Client: A tryptophan stands out among the aromatic and basic side chains at this site on cytochrome c oxidase assembly factor 6, from Ustilaginomycotina.

The target is: MPATSEPAPAPTRNERKACWSHRDSYFACLTQKGVVVPPGTDMSDGRGPVGKAAKEEQEKLEKEKKQNLEEARQQDPCLSERQGYETNCARSWVDYFNKRRVLEERQKMMYAQAEANRSKR

The starting minibinder is: HLSPKEEKALTKKHKAALKEIEKHLKKFEKYLEKDKADPDDGVVEETLAGHGIAIINILLRVVATAQDSEVKADINRIAKRYDEAVAQMQ

Predicted complex (target, then binder):
Amino acid sequence: MPATSEPAPAPTRNERKACWSHRDSYFACLTQKGVVVPPGTDMSDGRGPVGKAAKEEQEKLEKEKKQNLEEARQQDPCLSERQGYETNCARSWVDYFNKRRVLEERQKMMYAQAEANRSKR
Amino acid sequence: HLSPKEEKALTKKHKAALKEIEKHLKKFEKYLEKDKADPDDGVVEETLAGHGIAIINILLRVVATAQDSEVKADINRIAKRYDEAVAQMQ
């Protein structure tokens, strides 16, 4: 049983190297295919209004959103590399790295916009 | 096109969001030091991811809507501090 090959529920430092290597392979595939946002990434800030009636409507919207995100994830053009990535990384770190990729790209666009405005003056 | 009153309100919201990021960033840096001392502690690692996700979610929102030059400068400063902290996980 390969379950005993996992020394702890969270990755160790050596397991981080495998996680980061598979992450880099997956992200390289996405970049080559021109995809910035890893399919299925929840780009909301995770916050909605709080209230009794709002909670019932919010639960329906969150269920539909999760179904749409999972459908997008299953259609990932880099699904093979993604499976290695998700197998070697904790789920919270997959979510973290996926969102960080998007942040880095948006920051590059923001810096490029600022430099372009400065040059036009 | 925002009025001057609306621009001030947006800037106030962005500065408050950046202060919230700084709270998460301080905790991220604190737990990063704990992670260095005991890298196999799954509770510390999960706590790091949680604060990191909160920082990224707020930055994504502020970056998408930032218009004020001082807010943009603060985003850059905070993002660089965050990048320096993340580099220590290597």

Consultant: Every structure and binding outcome here is computed, and none is measured. Each round modifies the reference, the best design so far. Substituted residues belong to the binder, and the partners they touch belong to the target.

Client: What does p.Gly52Gln/p.Ile56Leu do in helix 2?

Consultant: Gly52 grazes Tyr96, while Ile56 nestles among Tyr96, Lys99, Arg100 and Leu103. Predicted affinity is lower. No reliable binding arrangement emerges, so crowding of this close fit is only a guess.

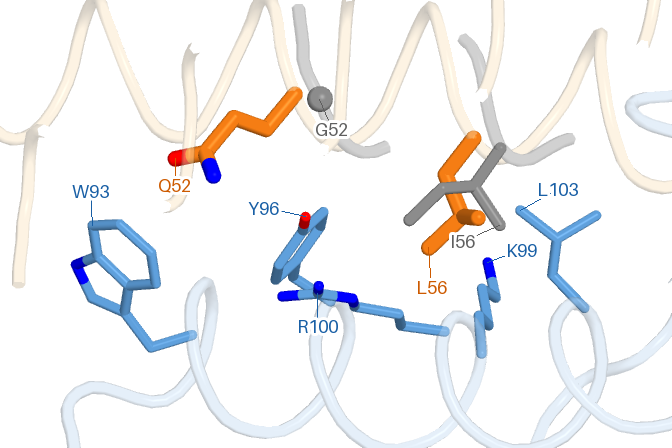
Substitutions p.Gly52Gln/p.Ile56Leu, old side chains gray and new ones orange, near target Tyr96, Lys99 and Arg100 in blue. Here and below, any dashes link polar atoms that lie close in one sampled model; the text goes by what most predictions agree on, which may be fewer bonds.

Client: And p.Ile56Trp/p.Leu59Tyr?

Consultant: Leu59, one turn along, shares Leu103 with Ile56. The modelled interaction gets weaker. Placement is again uncertain; the aromatic rings may be too bulky.

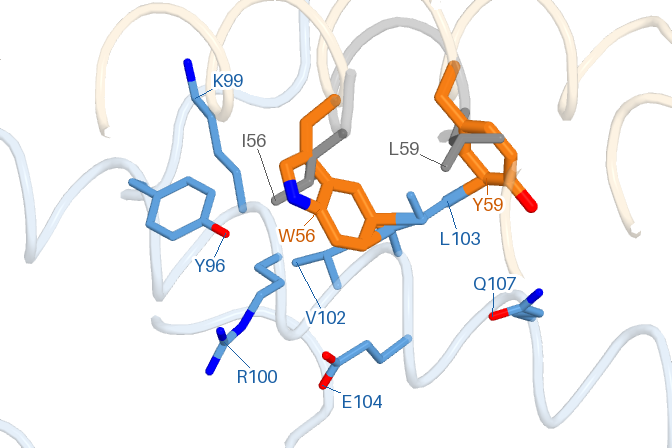
Substitutions p.Ile56Trp/p.Leu59Tyr near target Tyr96, Arg100 and Leu103.

Client: What about p.Ile21Ala/p.Val86Met?

Consultant: Ile21 in helix 1 has no lasting partner; Val86 in helix 3 touches Arg100. Predicted affinity is higher, making this the reference. Ala21 stays uninvolved, but Met86 reaches Trp20, Trp93 and Phe97, and binder Met89 gains a backbone hydrogen bond to Arg16. Flexible methionine probably moulds itself to the aromatic cluster, though its effect is not isolated.

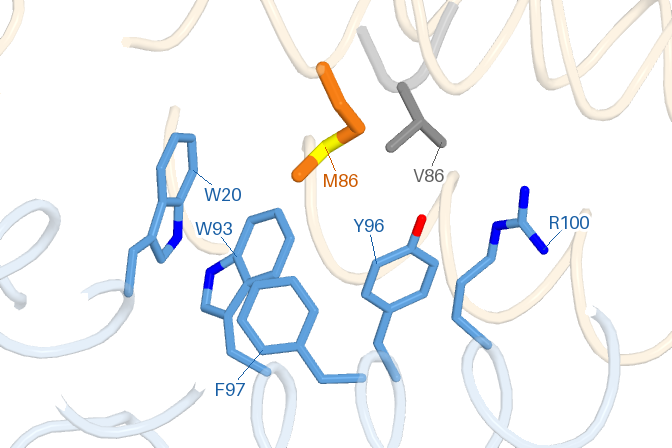
Substitution p.Val86Met near target Trp20, Trp93 and Phe97.

Client: How does p.Asp35Phe/p.Asn76Ser fare?

Consultant: Asp35 in helix 1 forms salt bridges with Arg13 and Arg16; Asn76 in helix 3 hydrogen-bonds to Gln107 and touches Tyr111. Predicted affinity is about the same, so the reference stays. Phe35 rests against Arg16, Ser76 hydrogen-bonds to Tyr111, and these new contacts may offset those lost.

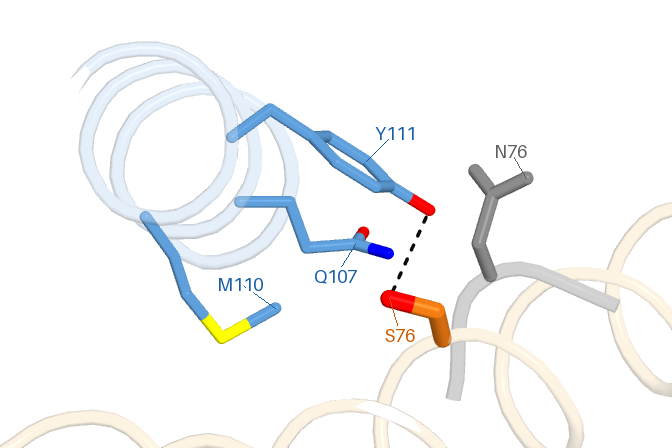
Substitution p.Asn76Ser near target Gln107 and Tyr111.

Client: What happens with p.Leu60Tyr/p.Met86Ile?

Consultant: Leu60 in helix 2 contacts Met43, Lys99, Val102, Leu103 and Arg106; Met86 occupies the aromatic cluster. The pair is expected to hurt. Tyr60 loses Met43 and Ile86 touches only Tyr96, suggesting poorer packing at either or both sites.

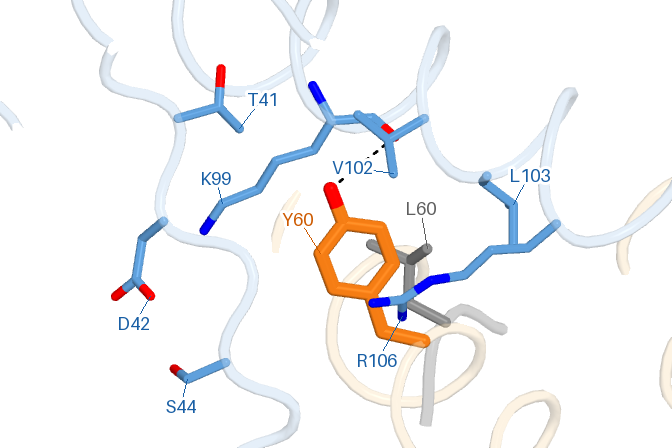
Substitution p.Leu60Tyr near target Lys99, Val102, Leu103 and Arg106.

Client: And the round with p.Asp40Gly/p.Asn76Ser?

Consultant: Loop residue Asp40 touches Thr12, and Asn76 meets Gln107 and Tyr111. The modelled interaction hardly changes, and neither substitution is kept. Gly40 brushes Ala10 and Pro11, while Ser76 again bonds to Tyr111. A small polar side chain seems sufficient at 76.

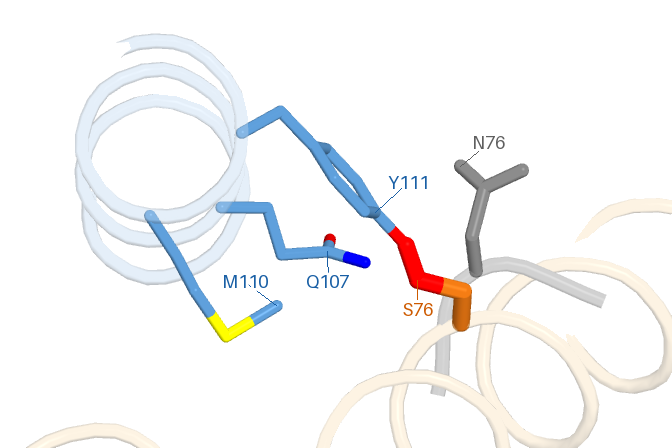
Substitution p.Asn76Ser beside target Gln107, Met110 and Tyr111.

Client: What of p.Lys36Ser/p.Asp83Val?

Consultant: Lys36 in helix 1 skims Arg13; Asp83 in helix 3 forms a salt bridge with Arg100. Predicted affinity is lower. Neither replacement holds a contact, and the lost charge pair is the likelier cause.

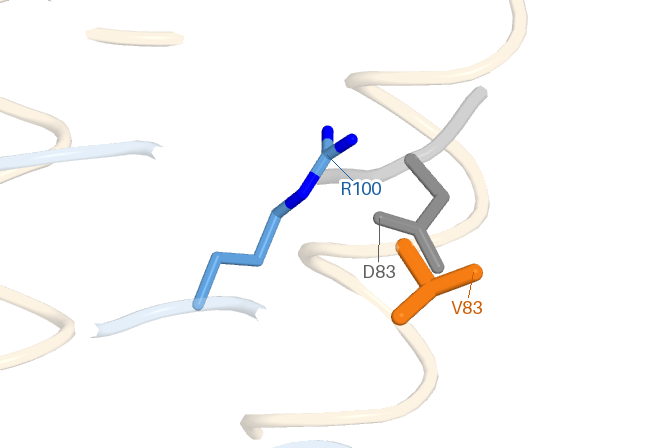
Substitution p.Asp83Val near target Arg100.

Client: How about p.Pro39Tyr/p.Asn76Leu?

Consultant: Pro39 in the loop lies against Arg13, and Asn76 bonds to Gln107. The modelled interaction weakens. Tyr39 finds no stable partner; Leu76 touches Gln107 and Tyr111 but lacks the hydrogen bond. Either loss could matter.

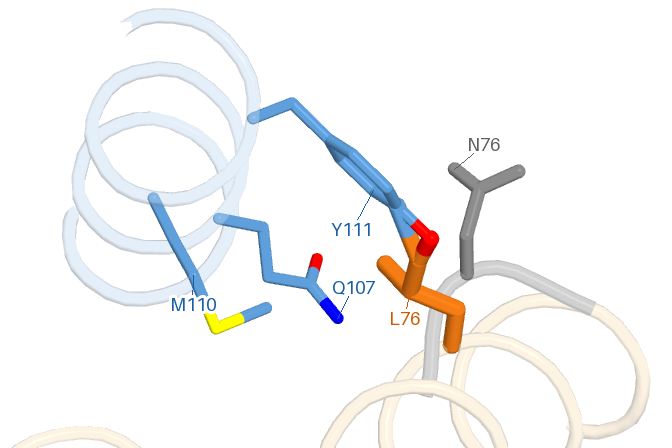
Substitution p.Asn76Leu near target Gln107 and Tyr111.

Client: What does p.Asp41Asn/p.Leu48Gly do?

Consultant: Loop residue Asp41 has no regular partner, and Leu48 in helix 2 scarcely reaches Trp93. Together the substitutions are expected to help, and both enter the reference. Asn41 brushes Ala10, while Gly48 holds no contact. Elsewhere in the binder, Ile56 gains Leu103, Leu60 loses Arg106 and Asn76 loses Tyr111. These shifts do not clearly explain the gain.

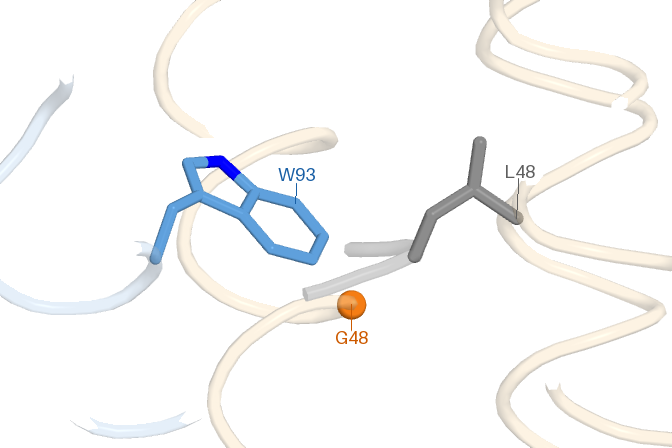
Substitution p.Leu48Gly near target Trp93.

Client: And p.Asn41Gly/p.Ala66Met, both in loops?

Consultant: Asn41 lightly touches Ala10, as Ala66 does Met110. Predicted affinity is far lower. Gly41 skims Pro11, Arg13 and Arg16, and Met66 lies against Met110. However, binder Ile56 and Val63 lose Leu103, and binder Lys72 loses its backbone hydrogen bond to Tyr111, suggesting that the binder sits differently.

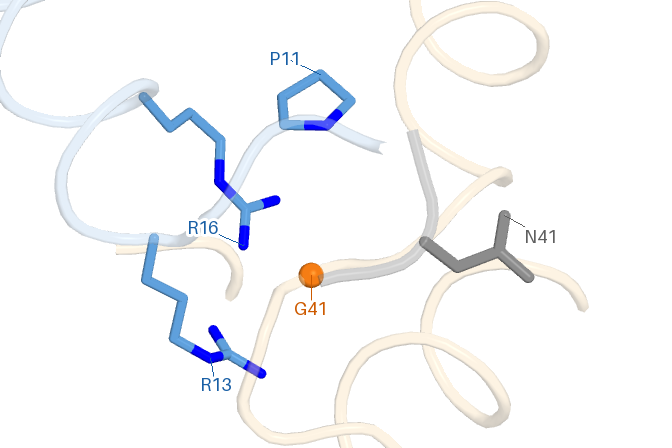
Substitution p.Asn41Gly near target Pro11, Arg13 and Arg16, with the old binder overlaid on the new pose.

Client: Where does p.Ala73Val/p.Met86Leu land?

Consultant: Ala73 in helix 3 grazes Tyr111; Met86 contacts Trp20, Trp93 and Phe97. Predicted affinity is essentially level, and the reference stands. Val73 has no steady partner, while Leu86 meets Trp93 and Tyr96, apparently an adequate alternative way to cover aromatic surface.

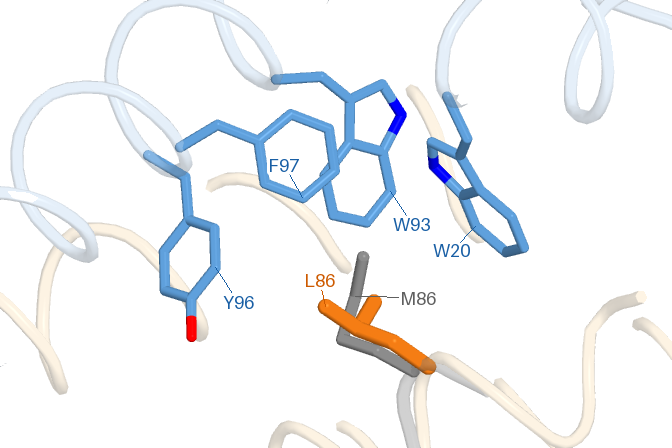
Substitution p.Met86Leu near target Trp20, Trp93, Tyr96 and Phe97.

Client: What about p.Leu60Ile/p.Arg61Lys?

Consultant: Leu60 touches Met43, Lys99, Val102 and Leu103; its neighbour Arg61 lies near the similarly charged Arg47. The modelled interaction gets weaker. Ile60 gains Arg106 but loses Met43 and Val102, and Lys61 only brushes Asp45 and Arg47. Branching nearer the backbone may make isoleucine a poorer fit.

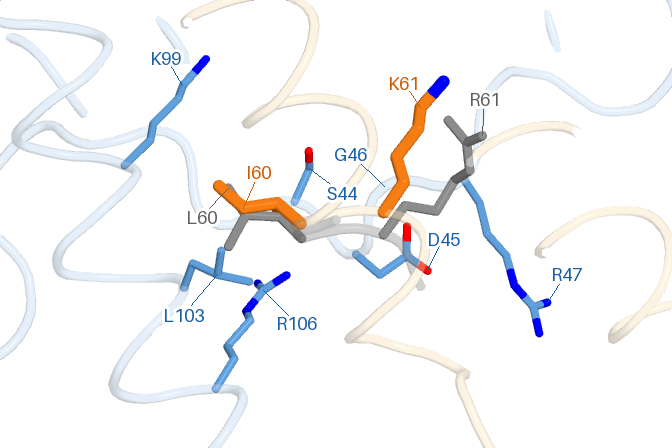
Substitutions p.Leu60Ile/p.Arg61Lys near target Asp45, Arg47, Leu103 and Arg106.

Client: And p.Glu45Gly/p.Lys72Leu?

Consultant: Glu45 in helix 2 touches Pro11, pairs with Arg16 and hydrogen-bonds to Trp93. Lys72 in helix 3 contacts Met110 and Tyr111. This round is expected to hurt. Leu72 preserves both contacts whereas Gly45 keeps none, which points toward the missing glutamate.

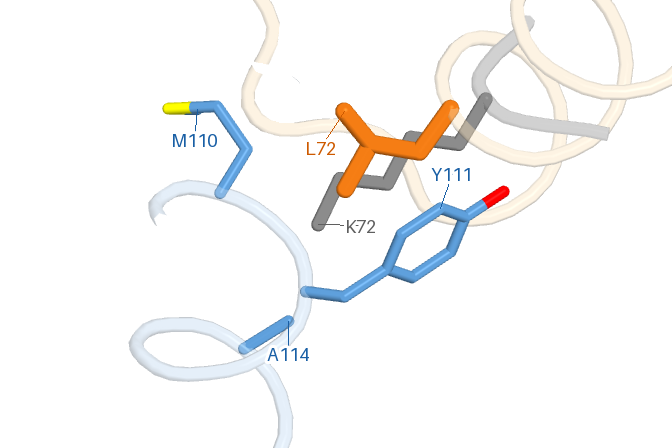
Substitution p.Lys72Leu near target Met110 and Tyr111.

Client: How does p.Leu59Tyr/p.Arg61Asp compare?

Consultant: Leu59 rests on Leu103, with Arg61 near Arg47. Predicted affinity is far lower, and the binder cannot be placed reliably. Aspartate should relieve the charge repulsion, so suspicion falls on Tyr59, which also appeared in an earlier losing pair but is never tested alone.

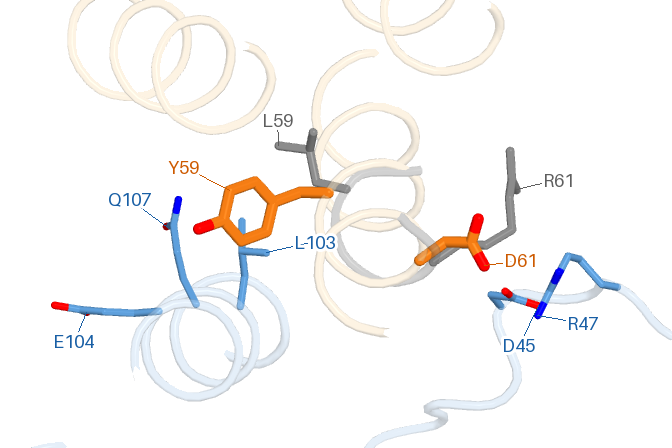
Substitutions p.Leu59Tyr/p.Arg61Asp near target Asp45, Arg47 and Leu103, with the variant overlaid on the earlier pose.

Client: What happens with p.Lys72Pro/p.Asn76Lys?

Consultant: Lys72 touches Met110 and has a backbone hydrogen bond to Tyr111; Asn76 bonds to Gln107. The modelled interaction gets much weaker. Pro72 loses contact, and Lys76 merely leans on Tyr111. Proline may distort helix 3, compounding the lost bonds.

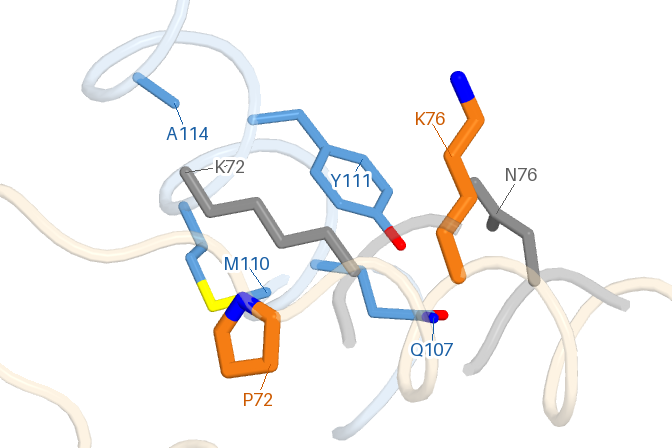
Substitutions p.Lys72Pro/p.Asn76Lys near target Gln107, Met110 and Tyr111.

Client: And p.Gly42Leu/p.Tyr82Leu?

Consultant: Loop residue Gly42 just reaches Ala10; Tyr82 in helix 3 lies against Tyr96. Predicted affinity is higher, and this becomes the reference. Leu42 spans Ala10, Pro11, Thr12 and Arg16, while Leu82 retains Tyr96. Binder Phe28, Ile53 and Asn76 gain Trp93, Asp95 and Tyr111, respectively. Added loop packing plausibly helps, though the smaller residue at 82 may also allow a closer fit.

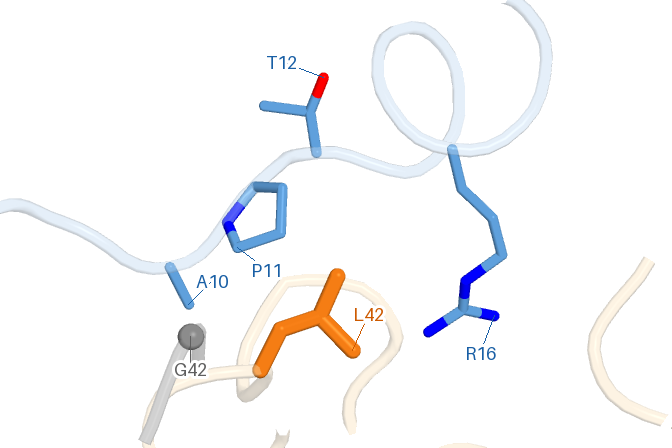
Substitution p.Gly42Leu near target Ala10, Pro11, Thr12 and Arg16, with the old binder overlaid on the new pose.

Client: Which design ranks best overall?

Consultant: The one carrying p.Ile21Ala/p.Asp41Asn/p.Gly42Leu/p.Leu48Gly/p.Tyr82Leu/p.Val86Met. Its predicted affinity is far higher than the starting design's, and its interface is modelled with confidence.

Its sequence is: HLSPKEEKALTKKHKAALKEAEKHLKKFEKYLEKDKADPDNLVVEETGAGHGIAIINILLRVVATAQDSEVKADINRIAKRLDEAMAQMQ

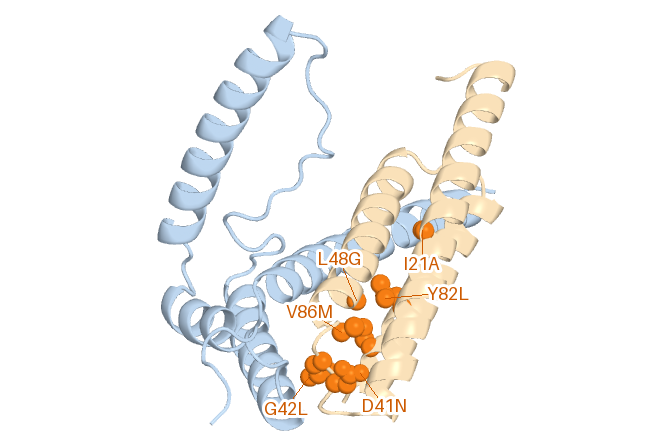
The whole final complex, target pale blue and binder pale orange, with side chains that differ from the start as orange spheres.

Client: So what does this target want from a binder?

Consultant: Because substitutions come in pairs, individual preferences are inferences. The predictions favor aliphatic packing: binder Ile56, Leu59 and Leu60 along the target helix from Tyr96 to Leu103, methionine or leucine at 86 against the aromatic cluster, Leu82 on Tyr96, and Leu42 on the loop around Pro11.

Around that core, they favor binder Glu45 by Trp93 and Arg16, Asp83 opposite Arg100, and a small hydrogen-bonding residue at 76. They argue against aromatic bulk at 56, 59 or 60, branching near the backbone at 60 or 86, removing those two acids, and proline within helix 3.